Client: The target is a DUF4375 domain-containing protein from Nocardioides jejuensis: MTCLDDQMRVVAALSMTAVLSVTACSGSGKSQQTPSDSTPTAASIDSVTPMPTDDAWDLYERLGDGDRSALSTRQQAVFAICDLRQEVNSGGFDSYFRSWGGDTAQVALVALPEALGDSWAALLQEAMRTLGPQYPADADARSDLLEDRDVIAELNELDSRLYELEEATDADDRVNAYLAAAP

The starting design is a 65-residue minibinder: HHSERRRIRLEIFKMRRPLRKAVKKQAGEDPEDAERLLEQINELFADFRDVFRDFDREFRRRRRR

Computed backbone of the complex, before any changes:
């Protein structure tokens, strides 16, 4: 246990406070009601939840930390895109490359043209090339390269470009459609 | 520590995702206000990104040294 774990929890709590404040400002509080509870509070184990109503993030939360080898090729591609999106949206490409999330970057790169489009794939490829001509499979190797290279300004710019793609793309819907498409 | 770190990152994204969606929805009614809110959201999460970047580098240096 380190003080860093406590600091991370404080930052997460502040993020939740900021989220609530922005939501209140951006919308009418009365119009925020979701109609999702038309069904009564069924038992938490709704194992028969109709597919494809399990969206990519639902699956990723349940299965993303486990062994992915039993997943279909398309599911593994979706999870690689989820790795990319959650890491860059929270800690940038620097975080993505230094973590296990970056272990699946090549899988995401292959899938992105069909799932989200060529602009997403081109951006990821450009980001991966900041580590050099070969993308290291090992996160410690990627971290070592990043410690030695002066690429922070370039990675910050690539982060901003990914955020622009997120704003211009309904990526959740696109990835869900990709996941639902039969191979 | 890897699982805990990844879980914290995921929680931060789970906060950002619905904000981005809410702002996109607002853009249909008041695009100028939606653009300003999006800028505020992006600035907030850029601050978190910078903090986490420093945190990750300090944590890695301690492990190796």
């Amino acid at each position: 246990m380190t003080c860093l774990d406590d600091q991370m929890r404080v930052v997460a709590a502040l993020s939740m406070t900021a989220v609530l404040s922005v939501t209140a400002c951006s919308g009418s509080g009365k119009s925020q009601q979701t109609p999702s509870d038309s069904t009564p509070t069924a038992a938490s184990i709704d194992s028969v939840t109709p597919m494809p109503t399990d969206d990519a993030w639902d699956l990723y939360e349940r299965l993303g930390d486990g062994d992915r080898s039993a997943l279909s090729t398309r599911q593994q591609a979706v999870f690689a895109i989820c790795d990319l999106r959650q890491e860059v949206n929270s800690g940038g490409f620097d975080s993505y490359f230094r973590s296990w999330g970056g272990d699946t970057a090549q899988v995401a790169l292959v899938a992105l043209p069909e799932a989200l489009g060529d602009s997403w794939a081109a951006l990821l490829q450009e980001a991966m090339r900041t580590l050099g001509p070969q993308y290291p499979a090992d996160a410690d190797a990627r971290s070592d390269l990043l410690e030695d290279r002066d690429v922070i300004a370039e990675l910050n710019e690539l982060d901003s470009r990914l955020y622009e793609l997120e704003e211009a793309t309904d990526a959740d819907d696109r990835v869900n459609a990709y996941l639902a498409a039969a191979p | 520590h890897h699982s805990e770190r990844r879980r914290i990152r995921l929680e931060i994204f789970k906060m950002r995702r619905p904000l981005r969606k809410a702002v996109k929805k607002q853009a249909g009614e008041d695009p100028e206000d939606a653009e300003r809110l999006l800028e505020q959201i992006n600035e907030l999460f850029a601050d978190f990104r910078d903090v986490f970047r420093d945190f990750d580098r300090e944590f890695r240096r301690r492990r190796r040294r």

Where does it sit?

Consultant: The complexes are modelled, and every binding outcome is predicted from them rather than measured. Binder helix 1 runs past target W100, W57, Q86 and N89 toward E167. Helix 2 faces an acidic patch around target D94 and D159, and both helices touch the target's N-terminal region.

Client: The first step makes R17K and F55A in the binder. R17 lies against target W57 and forms a salt bridge with D172; F55 has no consistent target contact. Would the pair be a gain or a loss for binding?

Consultant: A large predicted loss, with no reliable placement of the binder. Lysine keeps the charge but lacks arginine's flat guanidinium group, which may suit target W57. Alanine might also weaken the binder's own packing, so either substitution could be responsible.

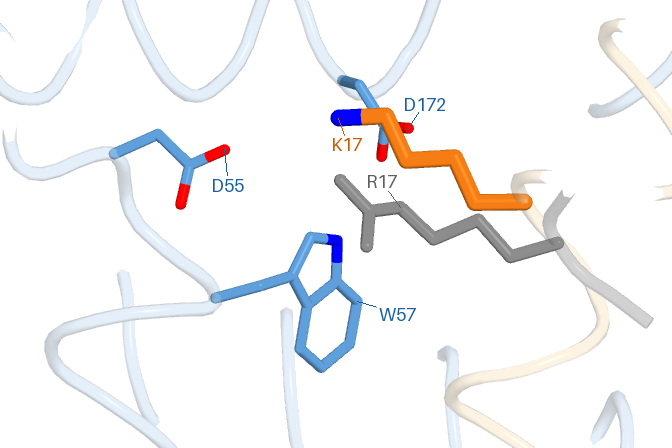
R17K is overlaid on the earlier pose, with the old side chain gray, the new one orange, and target D55, W57 and D172 blue. These views use one predicted model apiece and draw its polar contacts as dashes; the text goes by what most predictions agree on, which may be fewer bonds.

Client: Binder H2 rests on target W100, and F13 sits among target W57, Q86 and N89. How should H2M with F13D rank against the running best?

Consultant: Far below it in predicted binding, and without a dependable pose. Aspartate probably pays to shed water where the phenyl ring fits, though H2M may contribute.

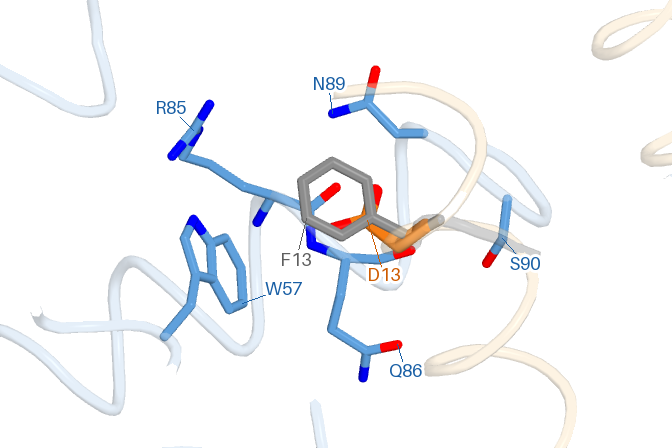
F13D is overlaid on the earlier pose, near target W57, Q86 and N89.

Client: At those same positions, is H2F with F13R expected to enhance or reduce affinity?

Consultant: It is expected to reduce it. The binder's placement is uncertain. A long, charged side chain may be a poor substitute for the F13 ring, but its effect can't be separated from that of H2F.

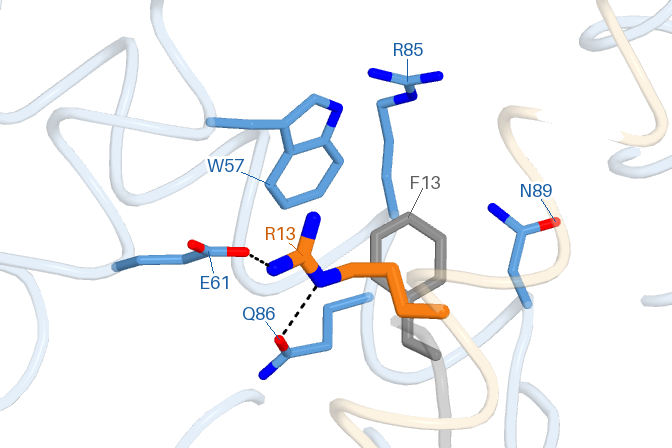
F13R is shown with target W57, E61, R85, Q86 and N89.

Client: Next come H2Y, again at the contact with target W100, and L19I, where leucine touches target V19. Tell me if they compromise binding.

Consultant: Yes, predicted binding is badly compromised, and no convincing pose emerges. Isoleucine branches close to the backbone and favors helices less than leucine, while tyrosine is bulkier than histidine. Either might matter.

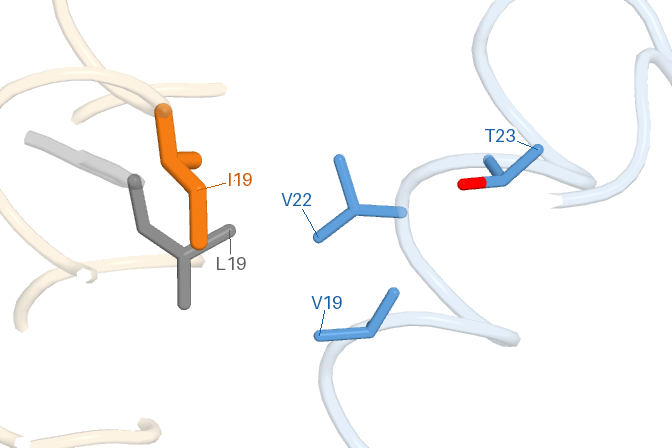
L19I appears beside target V19, V22 and T23.

Client: F13M replaces the ring beside target W57, Q86 and N89, and R64Y changes a residue with no regular target partner. Gain or loss?

Consultant: A predicted loss. M13 still meets target W57 and N89 but trades Q86 for R85, and Y64 grazes target D140. Binder L10 loses its backbone hydrogen bond with target Q86, and binder K24 its packing against target E167. Flexible methionine may brace this region less well than a ring, although the substitution isn't isolated.

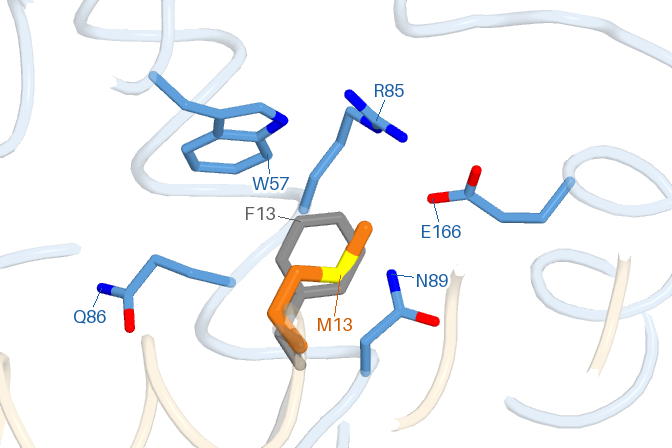
F13M is shown among target W57, R85, Q86 and N89.

Client: Binder K24 hydrogen-bonds to the backbone of target E166 and T169 and leans on E167; binder F52 just brushes target S90. Where does K24P with F52M rank?

Consultant: About level with the running best in predicted binding. Neither new residue keeps a target contact, which suggests the old ones are dispensable. The starting design remains the running best.

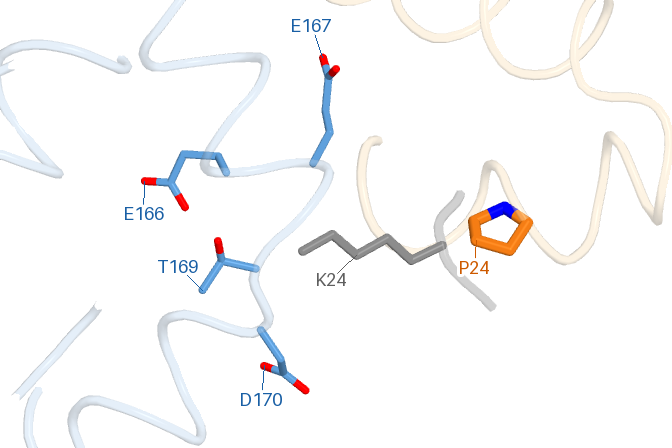
K24P appears with target E166, E167, T169 and D170.

Client: F52Y changes that same light contact with target S90, and D56T replaces a residue with no settled target partner. Is the pair expected to be affinity-enhancing or affinity-reducing?

Consultant: Expected to be enhancing, so both are carried forward. Y52 lies against target M8, and T56 skims target L4. Binder R57 gains a salt bridge with target E147, while binder R53 loses one with target D94. Added packing could help, as could removing a negative charge near an acidic surface; neither substitution earns the credit alone.

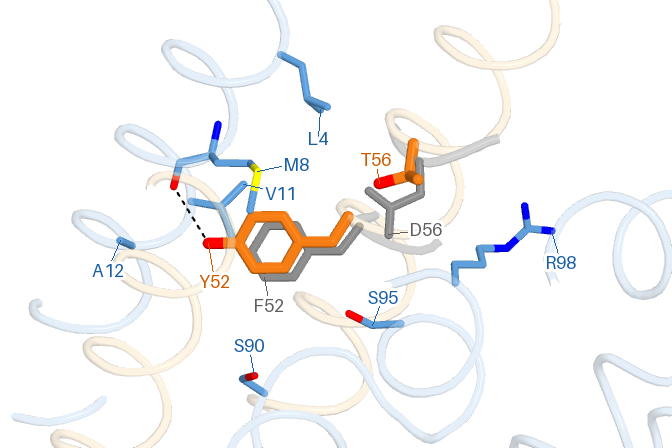
F52Y and D56T are shown with target residues including L4, M8 and S90.

Client: Does F13W alone, at the contact with target W57, Q86 and N89, compromise binding?

Consultant: Yes, severely in the prediction, leaving no trustworthy pose. Aromatic character appears insufficient: the larger indole probably doesn't fit the space that phenylalanine occupies.

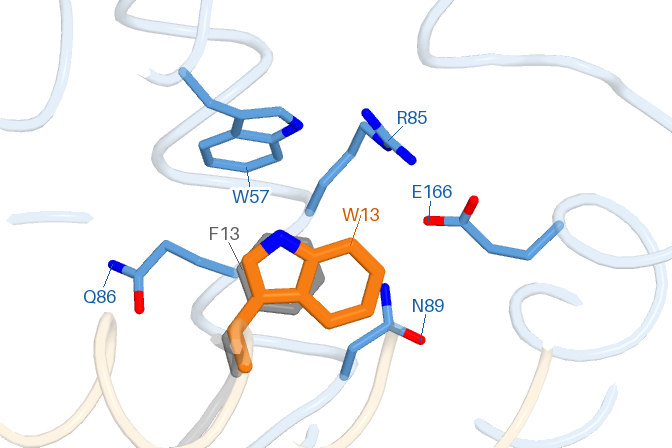
F13W is drawn among target W57, R85, Q86 and N89.

Client: Binder R49 contacts target G91, G92 and N156 and pairs with D159. Binder R53 lies against target D94 and I152 and hydrogen-bonds to N156. Would R49T with R53I be a gain or a loss?

Consultant: A large computed loss, with the binder's position unresolved. Shorter, neutral side chains likely forfeit the reach and charge that suit this acidic patch, though the step doesn't show which arginine matters more.

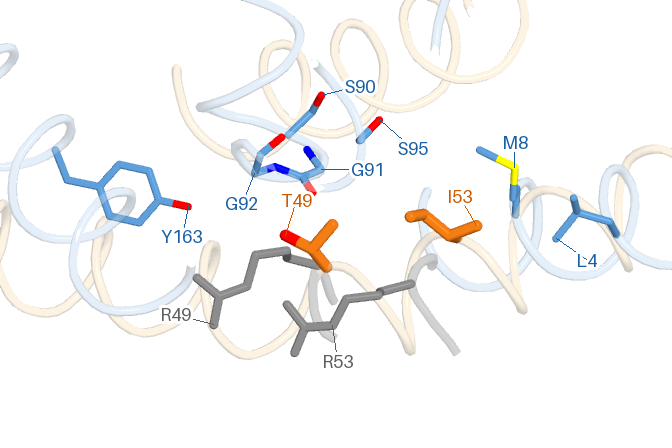
R49T and R53I are overlaid on the earlier pose, with target S90, G91, G92 and Y163.

Client: Binder E4 sits near the like-charged target D5 and forms a salt bridge with the target's R9. How does E4K rank against the running best?

Consultant: Roughly level in predicted binding, and it isn't kept. K4 has no lasting target contact, and some packing shifts elsewhere. Losing a repulsion and an attraction together may cancel out.

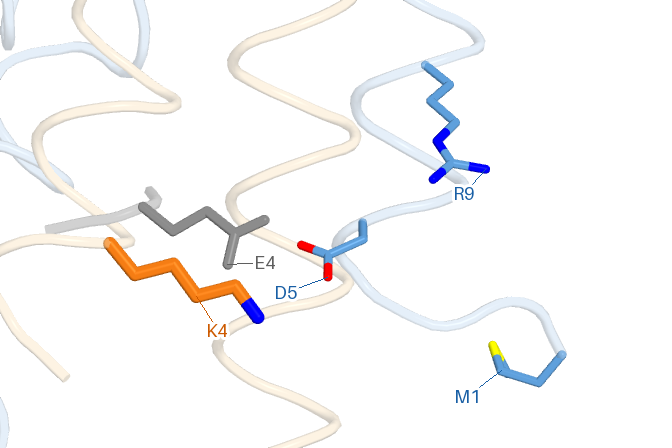
E4K appears with target M1, D5 and R9.

Client: H2E replaces the histidine resting on target W100. Should it enhance or reduce affinity?

Consultant: It is expected to enhance it, and it joins the running best. E2 touches both target S99 and W100. Binder S3, L44 and F48 gain packing with target W100, V11 and S90 respectively, while binder R9 and L10 lose some. Glutamate may stabilize the start of helix 1, where negative charge complements the helix dipole.

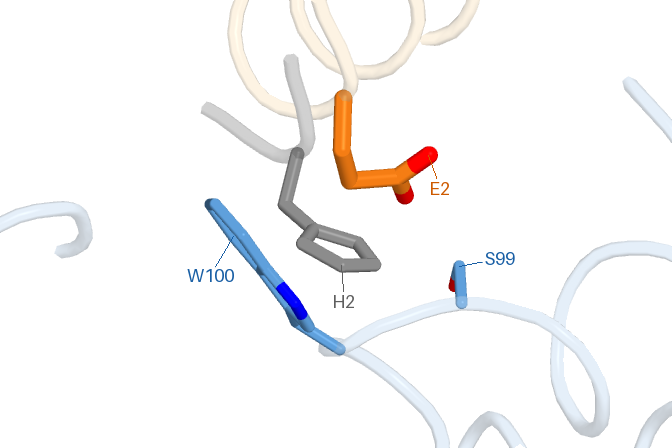
H2E is shown beside target S99 and W100.

Client: Now F13W comes with R17Q. F13 contacts target W57, Q86 and N89, while R17 spans target W57 and D172. Tell me if binding suffers.

Consultant: Yes, it is predicted to suffer greatly, and no clear pose remains. F13W is already damaging alone, so the cost of removing R17's salt bridge can't be read from this step.

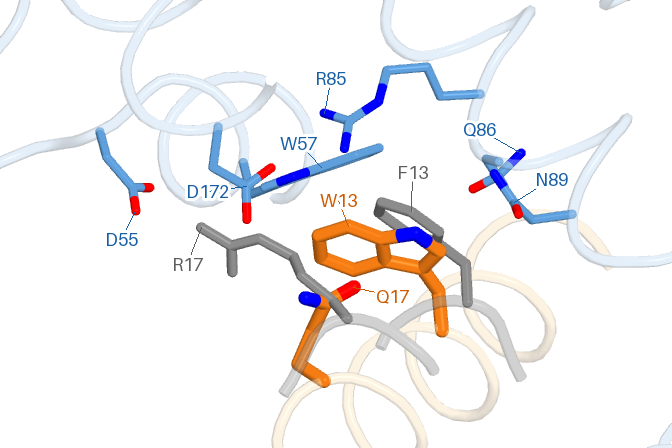
F13W and R17Q are drawn with target W57, Q86, N89 and D172.

Client: Binder F45 rests against target V11. Is F45Y a gain or a loss?

Consultant: A large predicted loss. Y45 still touches target V11, and binder L10 regains target W57. However, binder R7 and K21 lose salt bridges with target D65 and D172, and binder R16 loses packing against target N89. The local contacts don't explain this; perhaps accommodating the hydroxyl shifts the helices.

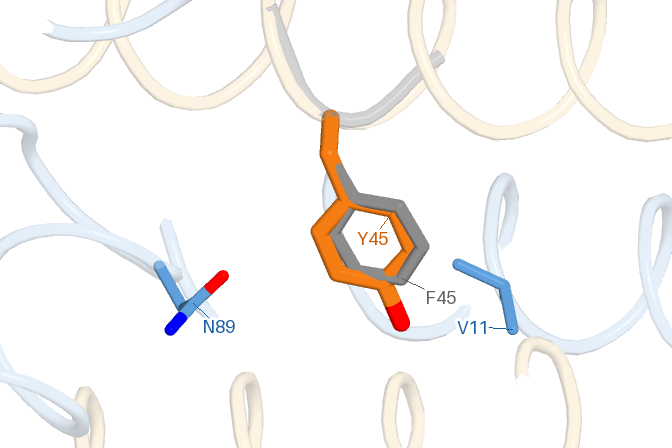
F45Y appears with target V11 and N89.

Client: How does F13W, at the site formed by target W57, Q86 and N89, rank when paired with D47R? D47 has no stable target contact.

Consultant: Far below the running best in modelled binding, again without a reliable pose. Tryptophan's bulk is the likely cause, and D47R doesn't rescue it.

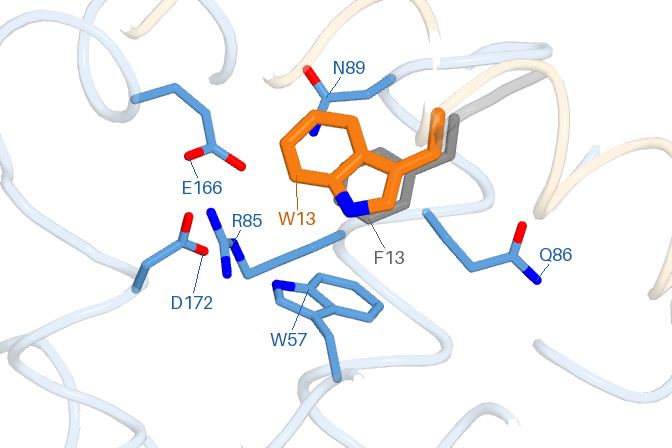
F13W is shown with target residues including W57, Q86 and N89.

Client: In the running best, S3 touches target W100 and F55 touches target V19. Is S3R with F55V expected to be enhancing or reducing?

Consultant: Expected to enhance affinity, so both are kept. R3 retains target W100 and adds a salt bridge to target D65 and a hydrogen bond to its backbone, while binder R7 loses its own bridge there. V55 only grazes target V22 and T23. Arginine's reach is a plausible explanation, but F55V may contribute.

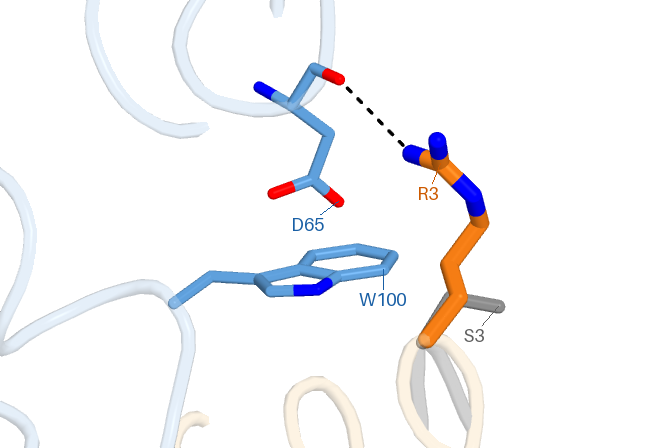
S3R appears with target D65 and W100.

Client: Which design is best overall?

Consultant: The one carrying H2E, S3R, F52Y, F55V and D56T, which has a confidently modelled interface and is predicted to bind far better than the start: HERERRRIRLEIFKMRRPLRKAVKKQAGEDPEDAERLLEQINELFADFRDVYRDVTREFRRRRRR

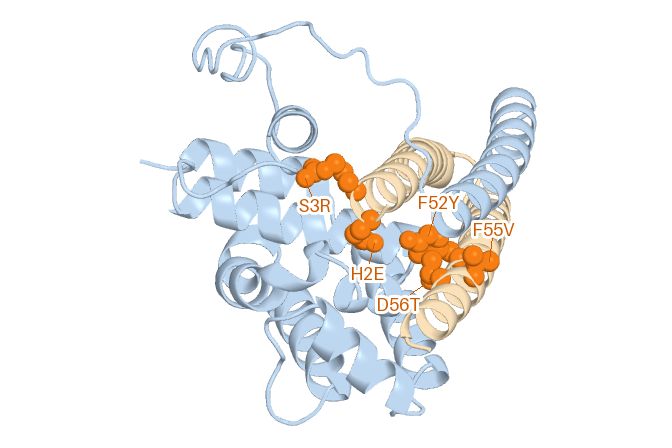
The final complex shows the target in pale blue and the binder in pale orange, with side chains that differ from the start as orange spheres.

Client: So what does this target want from a binder?

Consultant: The predictions favor phenylalanine at binder position 13, against target W57, Q86 and N89, and at 45, against target V11. Around these, they favor arginines that reach acidic residues: binder R3 to target D65, R17 to D172, R49 to D159 and R53 beside D94, although that evidence comes from paired substitutions. They also favor glutamate at binder position 2, beside target W100, and Y52 together with T56.

Binder positions 4 and 24 appear tolerant. The predictions argue against replacing F13, adding a hydroxyl at 45, or removing R49 and R53 together. Even swapping one aromatic side chain for another can be very costly in these models.